Antibody mutations at the surface of an Allomuricauda monooxygenase

The target is an antibiotic biosynthesis monooxygenase family protein from an unclassified Allomuricauda, possibly a single domain of it. The site spans several helices and neighboring strands and mixes hydrophobic with charged side chains. The binder is an antibody Fv.

Target sequence: MYVVIYKFEVTQGQEPQFKKAWAKLTKAFMEHASSLGSRLHTDKNGDFIAYAQWPDEETFVQSKSRLPKYAMELGPQMEALCISISIIHRLNVTMDFLKRG

Starting design: VH: DVQLQESGPSLVKPSQTLSLTCSVTGDSLNIAILSWIRKFPGNRLEYMGYVMEFGLKVYNPSLKSRISITRDTSKNQYYLDLNSVTTEDTATYYCANMPDDYWGQGTLVTVSA VL: DIVLTQSPATLSVTPGNSVSLSCRASQSVSNNLHWYQQKSHESPRLLIKYASESASGIPSRFSGSGSGTDFTLSINSVETEDFGMYFCQQVYTRFFTFGGGTKLEIK

Predicted starting complex, target first:
């Protein structure tokens, strides 16, 4: 199981629109590109941090190319609300003690 | 650490397309914005454009009819195409990850008949 | 389009003296202004980000100030390795732009 941690620096005042755009894009990855889901967080600086879970690295690498035509603009639409986006970690899960709820 | 390296022709004839490749290697965890910048004779810098992680592209308005920036994530390569070049496109071309301050070495491209 | 005007175009200085370089924006960019150094035969290097924050590993003799439309890069006690080109860059708009540059040269 493969995990990508994103950091989003969102343009001031665009946070509600960003969350909506992020959700639309995330749902498209879950429906069409085998994403195992994602969680969005805020950090102490007000930036957004996403935990994104994938079956393996190859599935993550191919994910954007697997989006259908209607979803091709969801990424750019979300990015237009951000000052910057970066991947801050690429991780393999070695032990999993999360409660399933 | 990230390393960027430009490659492509050093001489292009007027009216042709200039095509350059930026190869990214190393611990490339944080390519937030991959940019193309050029430096003219006389030391003026021009921002040409960039591409973001999820595909948003921004081009210099003065170049927008002639420029294309693309990428191949399987190869960790980014491409610059500049159509219909003239001698005024003679410059040193850089790819860069800004603002994290990773720059390629730069490649001089001369446009000459 | 935001035009950044740098002055002077060329600045001659004796090592050990202090200098200030000016960057003026055609409209307010708040603090979204970076400074780069480019020495001969080298790629640009980020000195100052967001008008006043030093980039990692930059000597303390470099400092930035200003906001809105008027920005200054200060170099206290210029050293021989400081000669070269200096550029400001705005990142306020989606389309980033550079100033025309100031050449810092030995007097």
């Amino acid at each position: 199981m493969y995990v990508v941690i994103y950091k989003f620096e969102v343009t001031q005042g665009q946070e509600p629109q960003f969350k909506k755009a992020w959700a639309k894009l995330t749902k498209a990855f879950m429906e069409h590109a085998s994403s195992l889901g994602s969680r969005l967080h805020t950090d102490k600086n007000g930036d957004f941090i996403a935990y994104a879970q994938w079956p393996d690295e190859e599935t993550f690498v191919q994910s954007k190319s697997r989006l259908p035509k209607y979803a091709m603009e969801l990424g750019p639409q979300m990015e237009a609300l951000c000052i910057s986006i970066s991947i801050i970690h690429r991780l393999n899960v070695t032990m999993d003690f999360l409660k399933r709820g | 650490d990230v390393q960027l390296q430009e490659s492509g022709p050093s001489l292009v004839k007027p009216s042709q397309t200039l095509s350059l490749t930026c190869s990214v290697t190393g611990d490339s965890l944080n390519i937030a914005i991959l940019s193309w910048i050029r430096k003219f004779p006389g030391n003026r810098l021009e921002y040409m454009g960039y591409v973001m992680e999820f595909g948003l592209k921004v081009y210099n308005p003065s170049l927008k009819s002639r420029i294309s920036i693309t990428r191949d994530t399987s190869k960790n390569q980014y491409y610059l195409d500049l159509n219909s070049v003239t001698t005024e496109d003679t410059a040193t071309y850089y790819c860069a990850n800004m603002p994290d301050d990773y720059w390629g070495q730069g490649t001089l491209v001369t446009v000459s008949a | 389009d935001i035009v950044l005007t740098q002055s002077p175009a060329t600045l001659s200085v004796t090592p050990g003296n202090s200098v200030s370089l000016s960057c003026r924006a055609s409209q307010s960019v708040s603090n979204n202004l970076h400074w780069y150094q480019q020495k001969s035969h080298e790629s640009p290097r980020l000195l100052i980000k967001y008008a006043s924050e030093s980039a990692s590993g930059i000597p303390s003799r470099f400092s930035g100030s200003g906001s809105g439309t008027d920005f200054t890069l200060s170099i206290n006690s210029v050293e021989t390795e400081d000669f070269g080109m200096y550029f400001c860059q705005q990142v306020y708009t989606r389309f980033f732009t550079f100033g025309g540059g100031t050449k810092l040269e030995i007097k």

All structures and binding effects here are computed rather than measured. Numbering is sequential along each chain. Antibody residues are marked VH or VL, and unmarked residues belong to the target. Each variant is built on and compared with the template, the best design so far.

We begin with VL Arg94Asn in CDR-L3. The arginine hydrogen-bonds to the backbone of Glu79, Ala80 and Cys82 and packs against Ala80. Versus the template, this variant is predicted to bind far worse. No reliable complex emerges. Asparagine is probably too short to reach the same backbone groups.

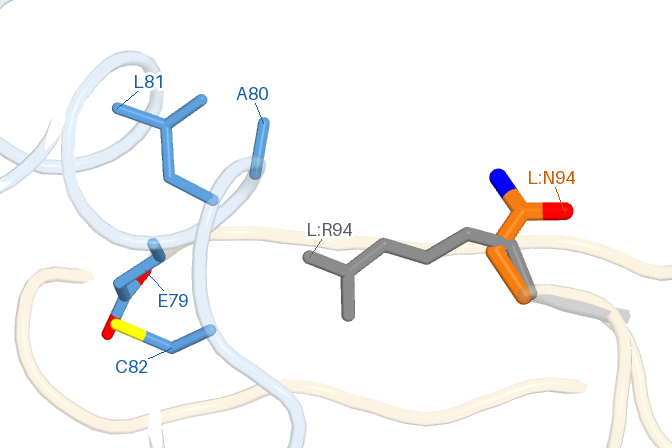
VL Arg94Asn overlaid on the template's pose near Glu79, Ala80 and Cys82, with the old side chain gray, the new one orange and target residues blue. These views use one predicted model apiece and draw its polar contacts as dashes; some don't hold up in repeat predictions, and the text doesn't count them.

Next is VH Gly55Lys in CDR-H2, where the glycine makes a backbone hydrogen bond to Glu79. The predicted effect on binding is strongly detrimental, and the antibody finds no dependable position. Although lysine could pair with the glutamate, the loop may need glycine's small size or backbone freedom.

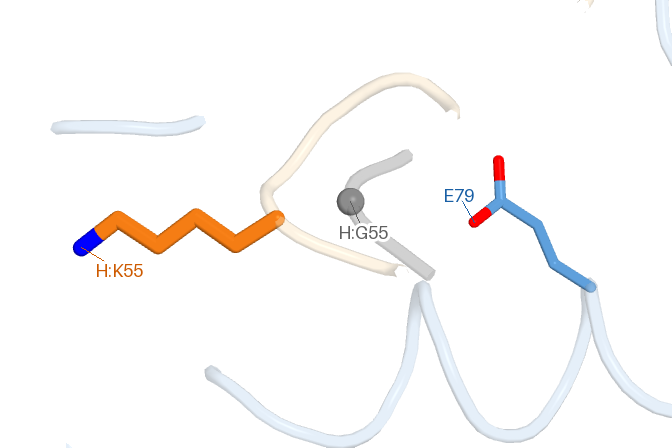
VH Gly55Lys overlaid on the template's pose beside Glu79.

The change now is VH Met52Val + VL Tyr50Phe. The methionine rests against Glu79, while the tyrosine, in CDR-L2, only grazes Glu9. The modelled hold on the target is much looser, with no trustworthy pose. Valine's shorter reach or the missing hydroxyl could be responsible, but the pair cannot be separated.

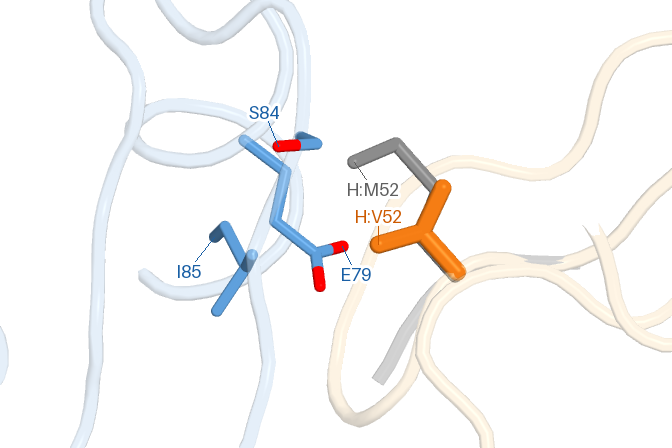
VH Met52Val overlaid on the template's pose near Glu79, Ser84 and Ile85.

VH Phe54Val alters a ring surrounded by Tyr6, Leu25, Phe29, Lys64, Gly75, Met78, Glu79 and Ile85, at a position whose backbone also bonds to Glu79. Predicted binding suffers badly, and the complex becomes uncertain. Valine probably leaves much of this largely hydrophobic pocket empty.

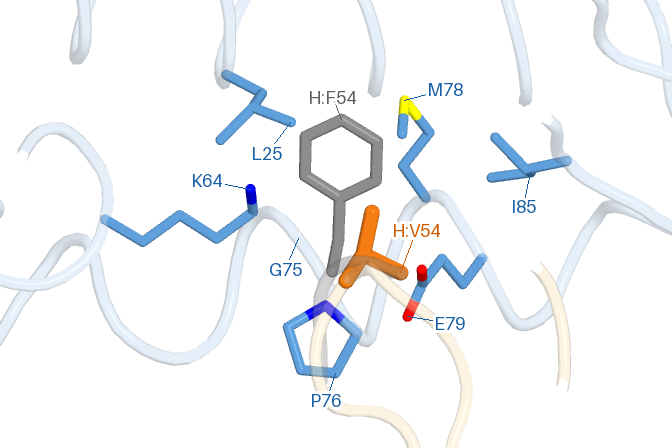
VH Phe54Val overlaid on the template's pose among Leu25, Lys64, Met78 and Ile85.

VH Phe54Trp puts a larger aromatic group in place of the same pocket-bound ring. Versus the template, it is expected to bind far worse, again without a credible pose. Together with the valine result, this suggests a pocket closely matched to phenylalanine.

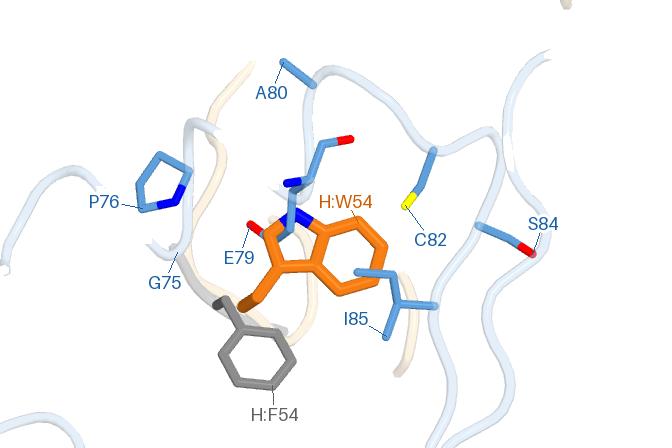
VH Phe54Trp overlaid on the template's pose near Gly75, Glu79 and Ile85.

Consider VH Asn30Ile + VH Gly55Leu. The asparagine, in CDR-H1, brushes Ile87, and the glycine has its backbone bond to Glu79. The computed effect is strongly detrimental, leaving no settled binding mode. This fits a need for glycine at VH 55, although the other mutation may contribute.

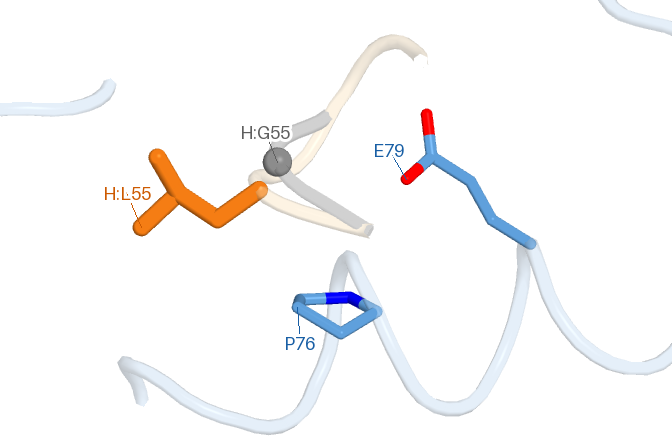
VH Gly55Leu overlaid on the template's pose near Pro76 and Glu79.

In CDR-H3, VH Pro99Gln replaces a proline that has no consistent target contact. The predicted hold is much tighter, and this variant becomes the template. Glutamine hydrogen-bonds to Ser84, Ser86 and the backbone of Ile85, so its amide probably helps by supplying partners for the strand's polar groups. Elsewhere, VH Ala32 meets Ile85 as VH Phe54 leaves it, and VH Glu53 engages Tyr6.

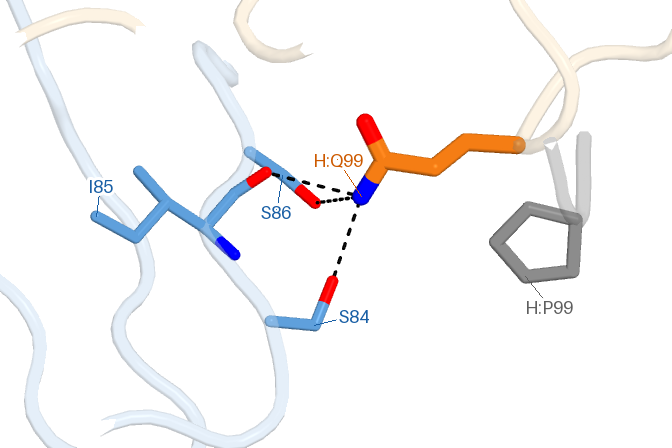
VH Pro99Gln with Ser84, Ile85 and Ser86.

VH Ala32Leu enlarges a CDR-H1 residue lying against Ile85, Ser86 and Ile87. Modelled binding improves, and the leucine joins the template. It keeps those contacts and reaches Tyr6, probably filling hydrophobic space that alanine leaves open. VH Asp27 gains a salt bridge to Arg90, VH Ile33 meets Ser84, and VH Glu53 gains a backbone bond to Lys64. In exchange, VH Glu53 leaves Tyr6 and VH Leu29 loses a backbone bond to Arg90.

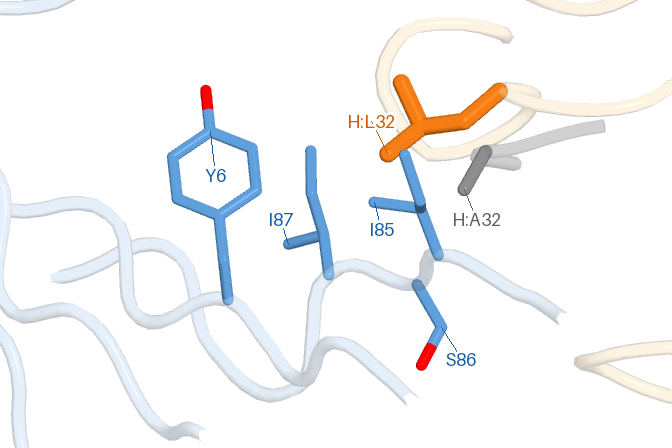
VH Ala32Leu with Tyr6, Ile85, Ser86 and Ile87.

VL Tyr50His changes a tyrosine that now packs against Glu9 and hydrogen-bonds to it. This variant is predicted to bind about as well as the template, which is retained. Histidine keeps the hydrogen bond but not the packing, and VH Gly55 loses its bond to Glu79. Neither lost contact seems critical.

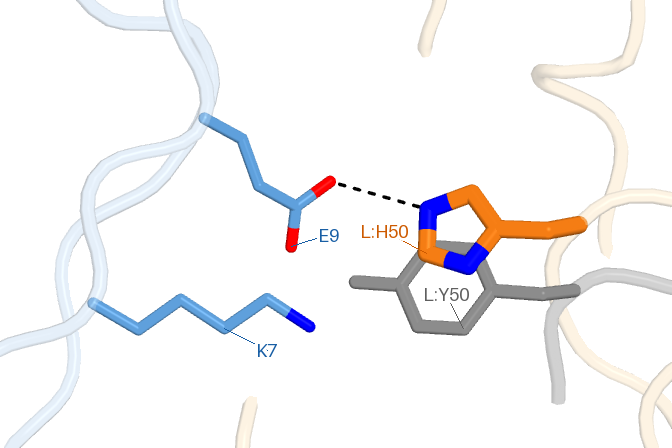
VL Tyr50His with Lys7 and Glu9.

VH Phe54Tyr adds a hydroxyl to the ring, which now lies among Leu25, Phe29, Lys64, Gly75, Pro76 and Glu79. The predicted effect is strongly detrimental, and no convincing pose remains. The pocket may have neither room nor a polar partner for the hydroxyl.

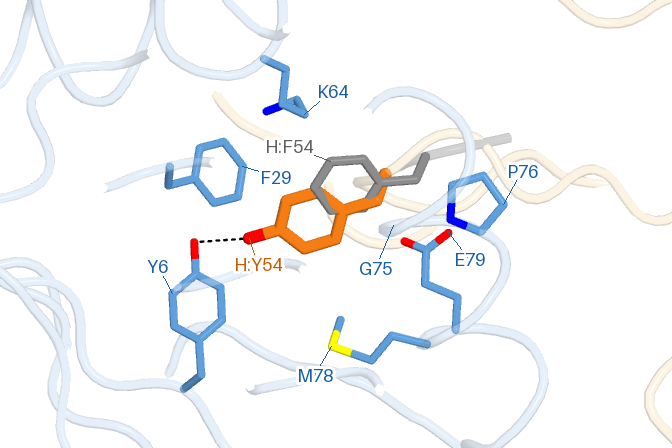
VH Phe54Tyr with Tyr6, Phe29, Lys64 and Met78.

With VH Gly55His we return to the glycine whose backbone bonds to Glu79. The computed hold is much looser, and the antibody cannot be placed reliably. Lysine, leucine and histidine differ chemically, so their shared outcome suggests that the difficulty is having a sizeable side chain here.

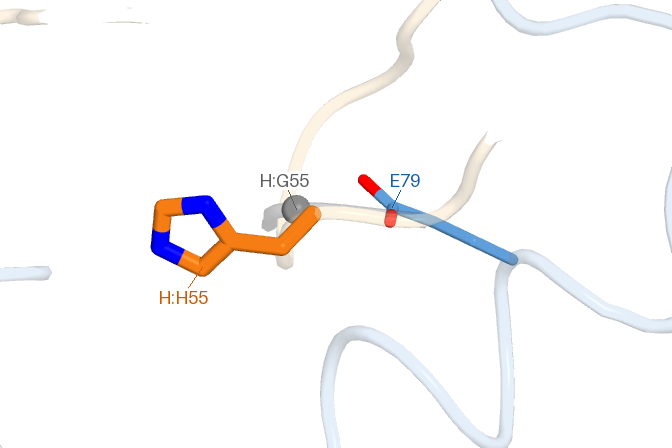
VH Gly55His overlaid on the template's pose beside Glu79.

Now take VH Glu53Ala + VL Tyr50Val. The glutamate forms a salt bridge with Lys64 and backbone bonds to Lys64 and Glu79, while the tyrosine contacts Glu9. Predicted binding is essentially unaffected, so the template stands. Alanine keeps the backbone bonds without the salt bridge, and valine makes no lasting contact. VH Leu56 gains packing on Pro76, and VH Gly55 loses its Glu79 bond. Both original side chains appear dispensable, unless the changes offset each other.

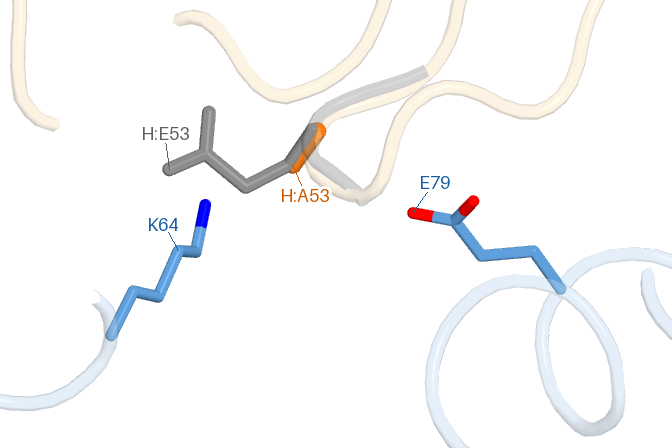
VH Glu53Ala with Lys64 and Glu79.

VH Met52Phe + VH Leu56Tyr brings aromatic rings into CDR-H2. The methionine touches Glu79 and Ile85, and the leucine touches Glu79 and Ala80, with a backbone bond to Glu79. Versus the template, the pair is expected to bind better, and both mutations are carried forward. The old contacts persist, while phenylalanine adds Cys82 and Ser84 and tyrosine adds Pro76. Nearby, VH Tyr50 bonds to the Ile83 backbone, VH Ile33 meets Ile85 and VH Glu53 packs against Lys64, though VL Arg94 stops packing on Ala80. The broad rings probably cover the surface more fully, but neither can be credited alone.

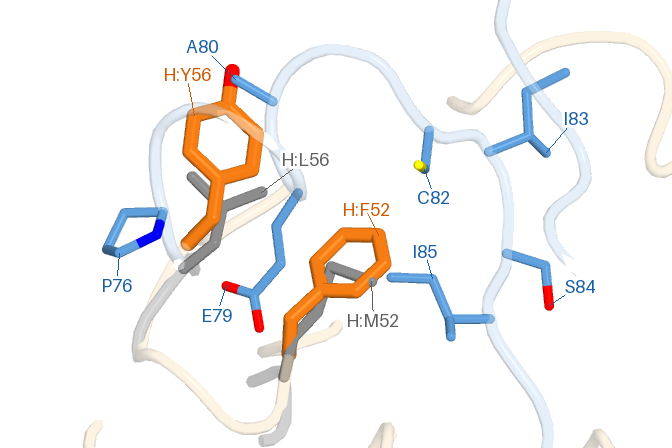
VH Met52Phe + VH Leu56Tyr with Pro76, Glu79, Cys82, Ser84 and Ile85.

In VH Gln99Phe + VL Phe96Ile, the glutamine being replaced bonds to Ser84 and rests on Ser86, and the CDR-L3 phenylalanine packs against Ile83. The modelled effect is strongly detrimental. The new ring touches Ser84 without a hydrogen bond, and isoleucine has no stable contact. VH Asn30 loses Ile87 and Arg90, and VH Glu53 stops packing on Lys64, while VH Leu29 picks up Phe60. Losing the polar bond, the Ile83 packing or both could explain the result.

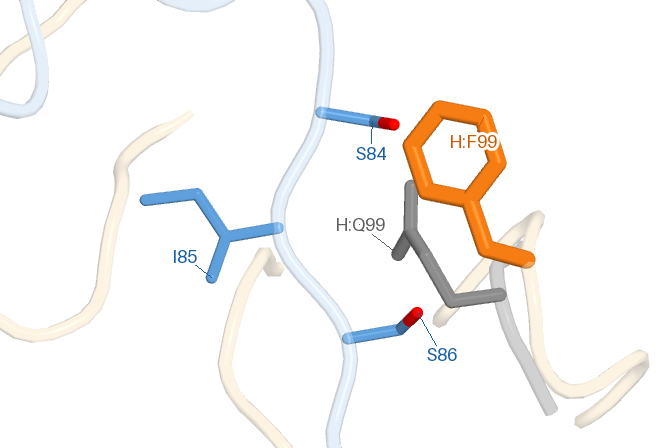
VH Gln99Phe with Ser84, Ile85 and Ser86.

VH Phe54Trp is tested on the current template, where the ring's neighbors also include Met72. The predicted hold is much looser, with no reliable complex. The changes around the pocket apparently have not made room for tryptophan.

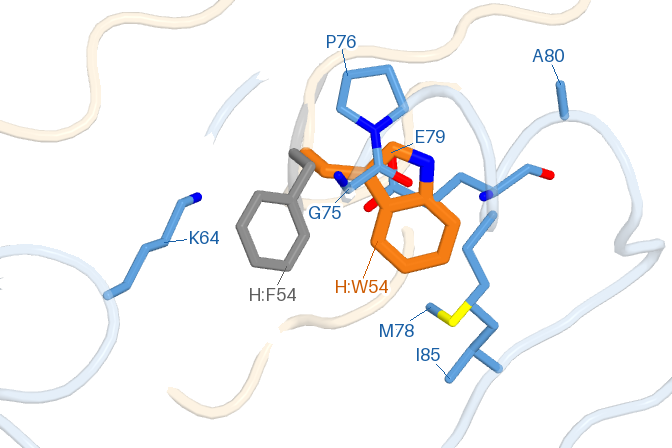
VH Phe54Trp overlaid on the template's pose near Lys64, Gly75, Met78 and Glu79.

The best design overall carries VH Ala32Leu + VH Met52Phe + VH Leu56Tyr + VH Pro99Gln. It is predicted to bind far better than the starting antibody, and its interface is modelled with confidence.

Final design: VH: DVQLQESGPSLVKPSQTLSLTCSVTGDSLNILILSWIRKFPGNRLEYMGYVFEFGYKVYNPSLKSRISITRDTSKNQYYLDLNSVTTEDTATYYCANMQDDYWGQGTLVTVSA VL: DIVLTQSPATLSVTPGNSVSLSCRASQSVSNNLHWYQQKSHESPRLLIKYASESASGIPSRFSGSGSGTDFTLSINSVETEDFGMYFCQQVYTRFFTFGGGTKLEIK

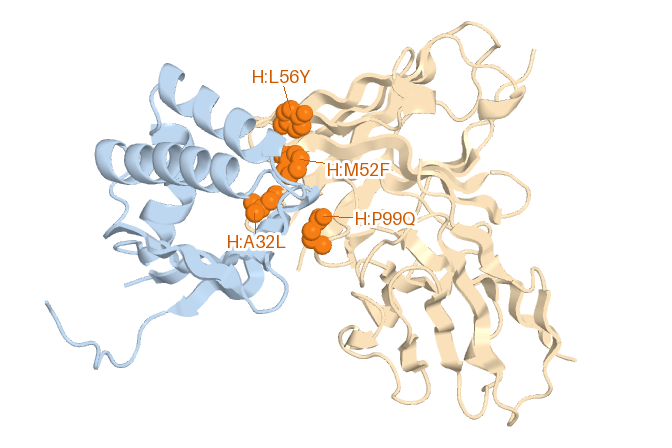
The final complex, with the target pale blue, the antibody pale orange and side chains that differ from the start as orange spheres.

The predictions favor an interface centered on CDR-H2, with its backbone bonded to Glu79, phenylalanine at VH 54 in the pocket by Leu25 and Phe29, and glycine at VH 55. Aromatic rings at VH 52 and VH 56 are favored as a pair. Along the strand from Ser84 to Ile87, the models prefer glutamine at VH 99 for the serines and leucine at VH 32 for the isoleucines and nearby Tyr6. They support keeping the long arginine at VL 94 and, less certainly, phenylalanine at VL 96 against Ile83. VH 53 and VL 50 appear more tolerant. The changes they disfavor are a smaller, larger or more polar residue at VH 54, a sizeable side chain at VH 55, and a shortened one at VL 94.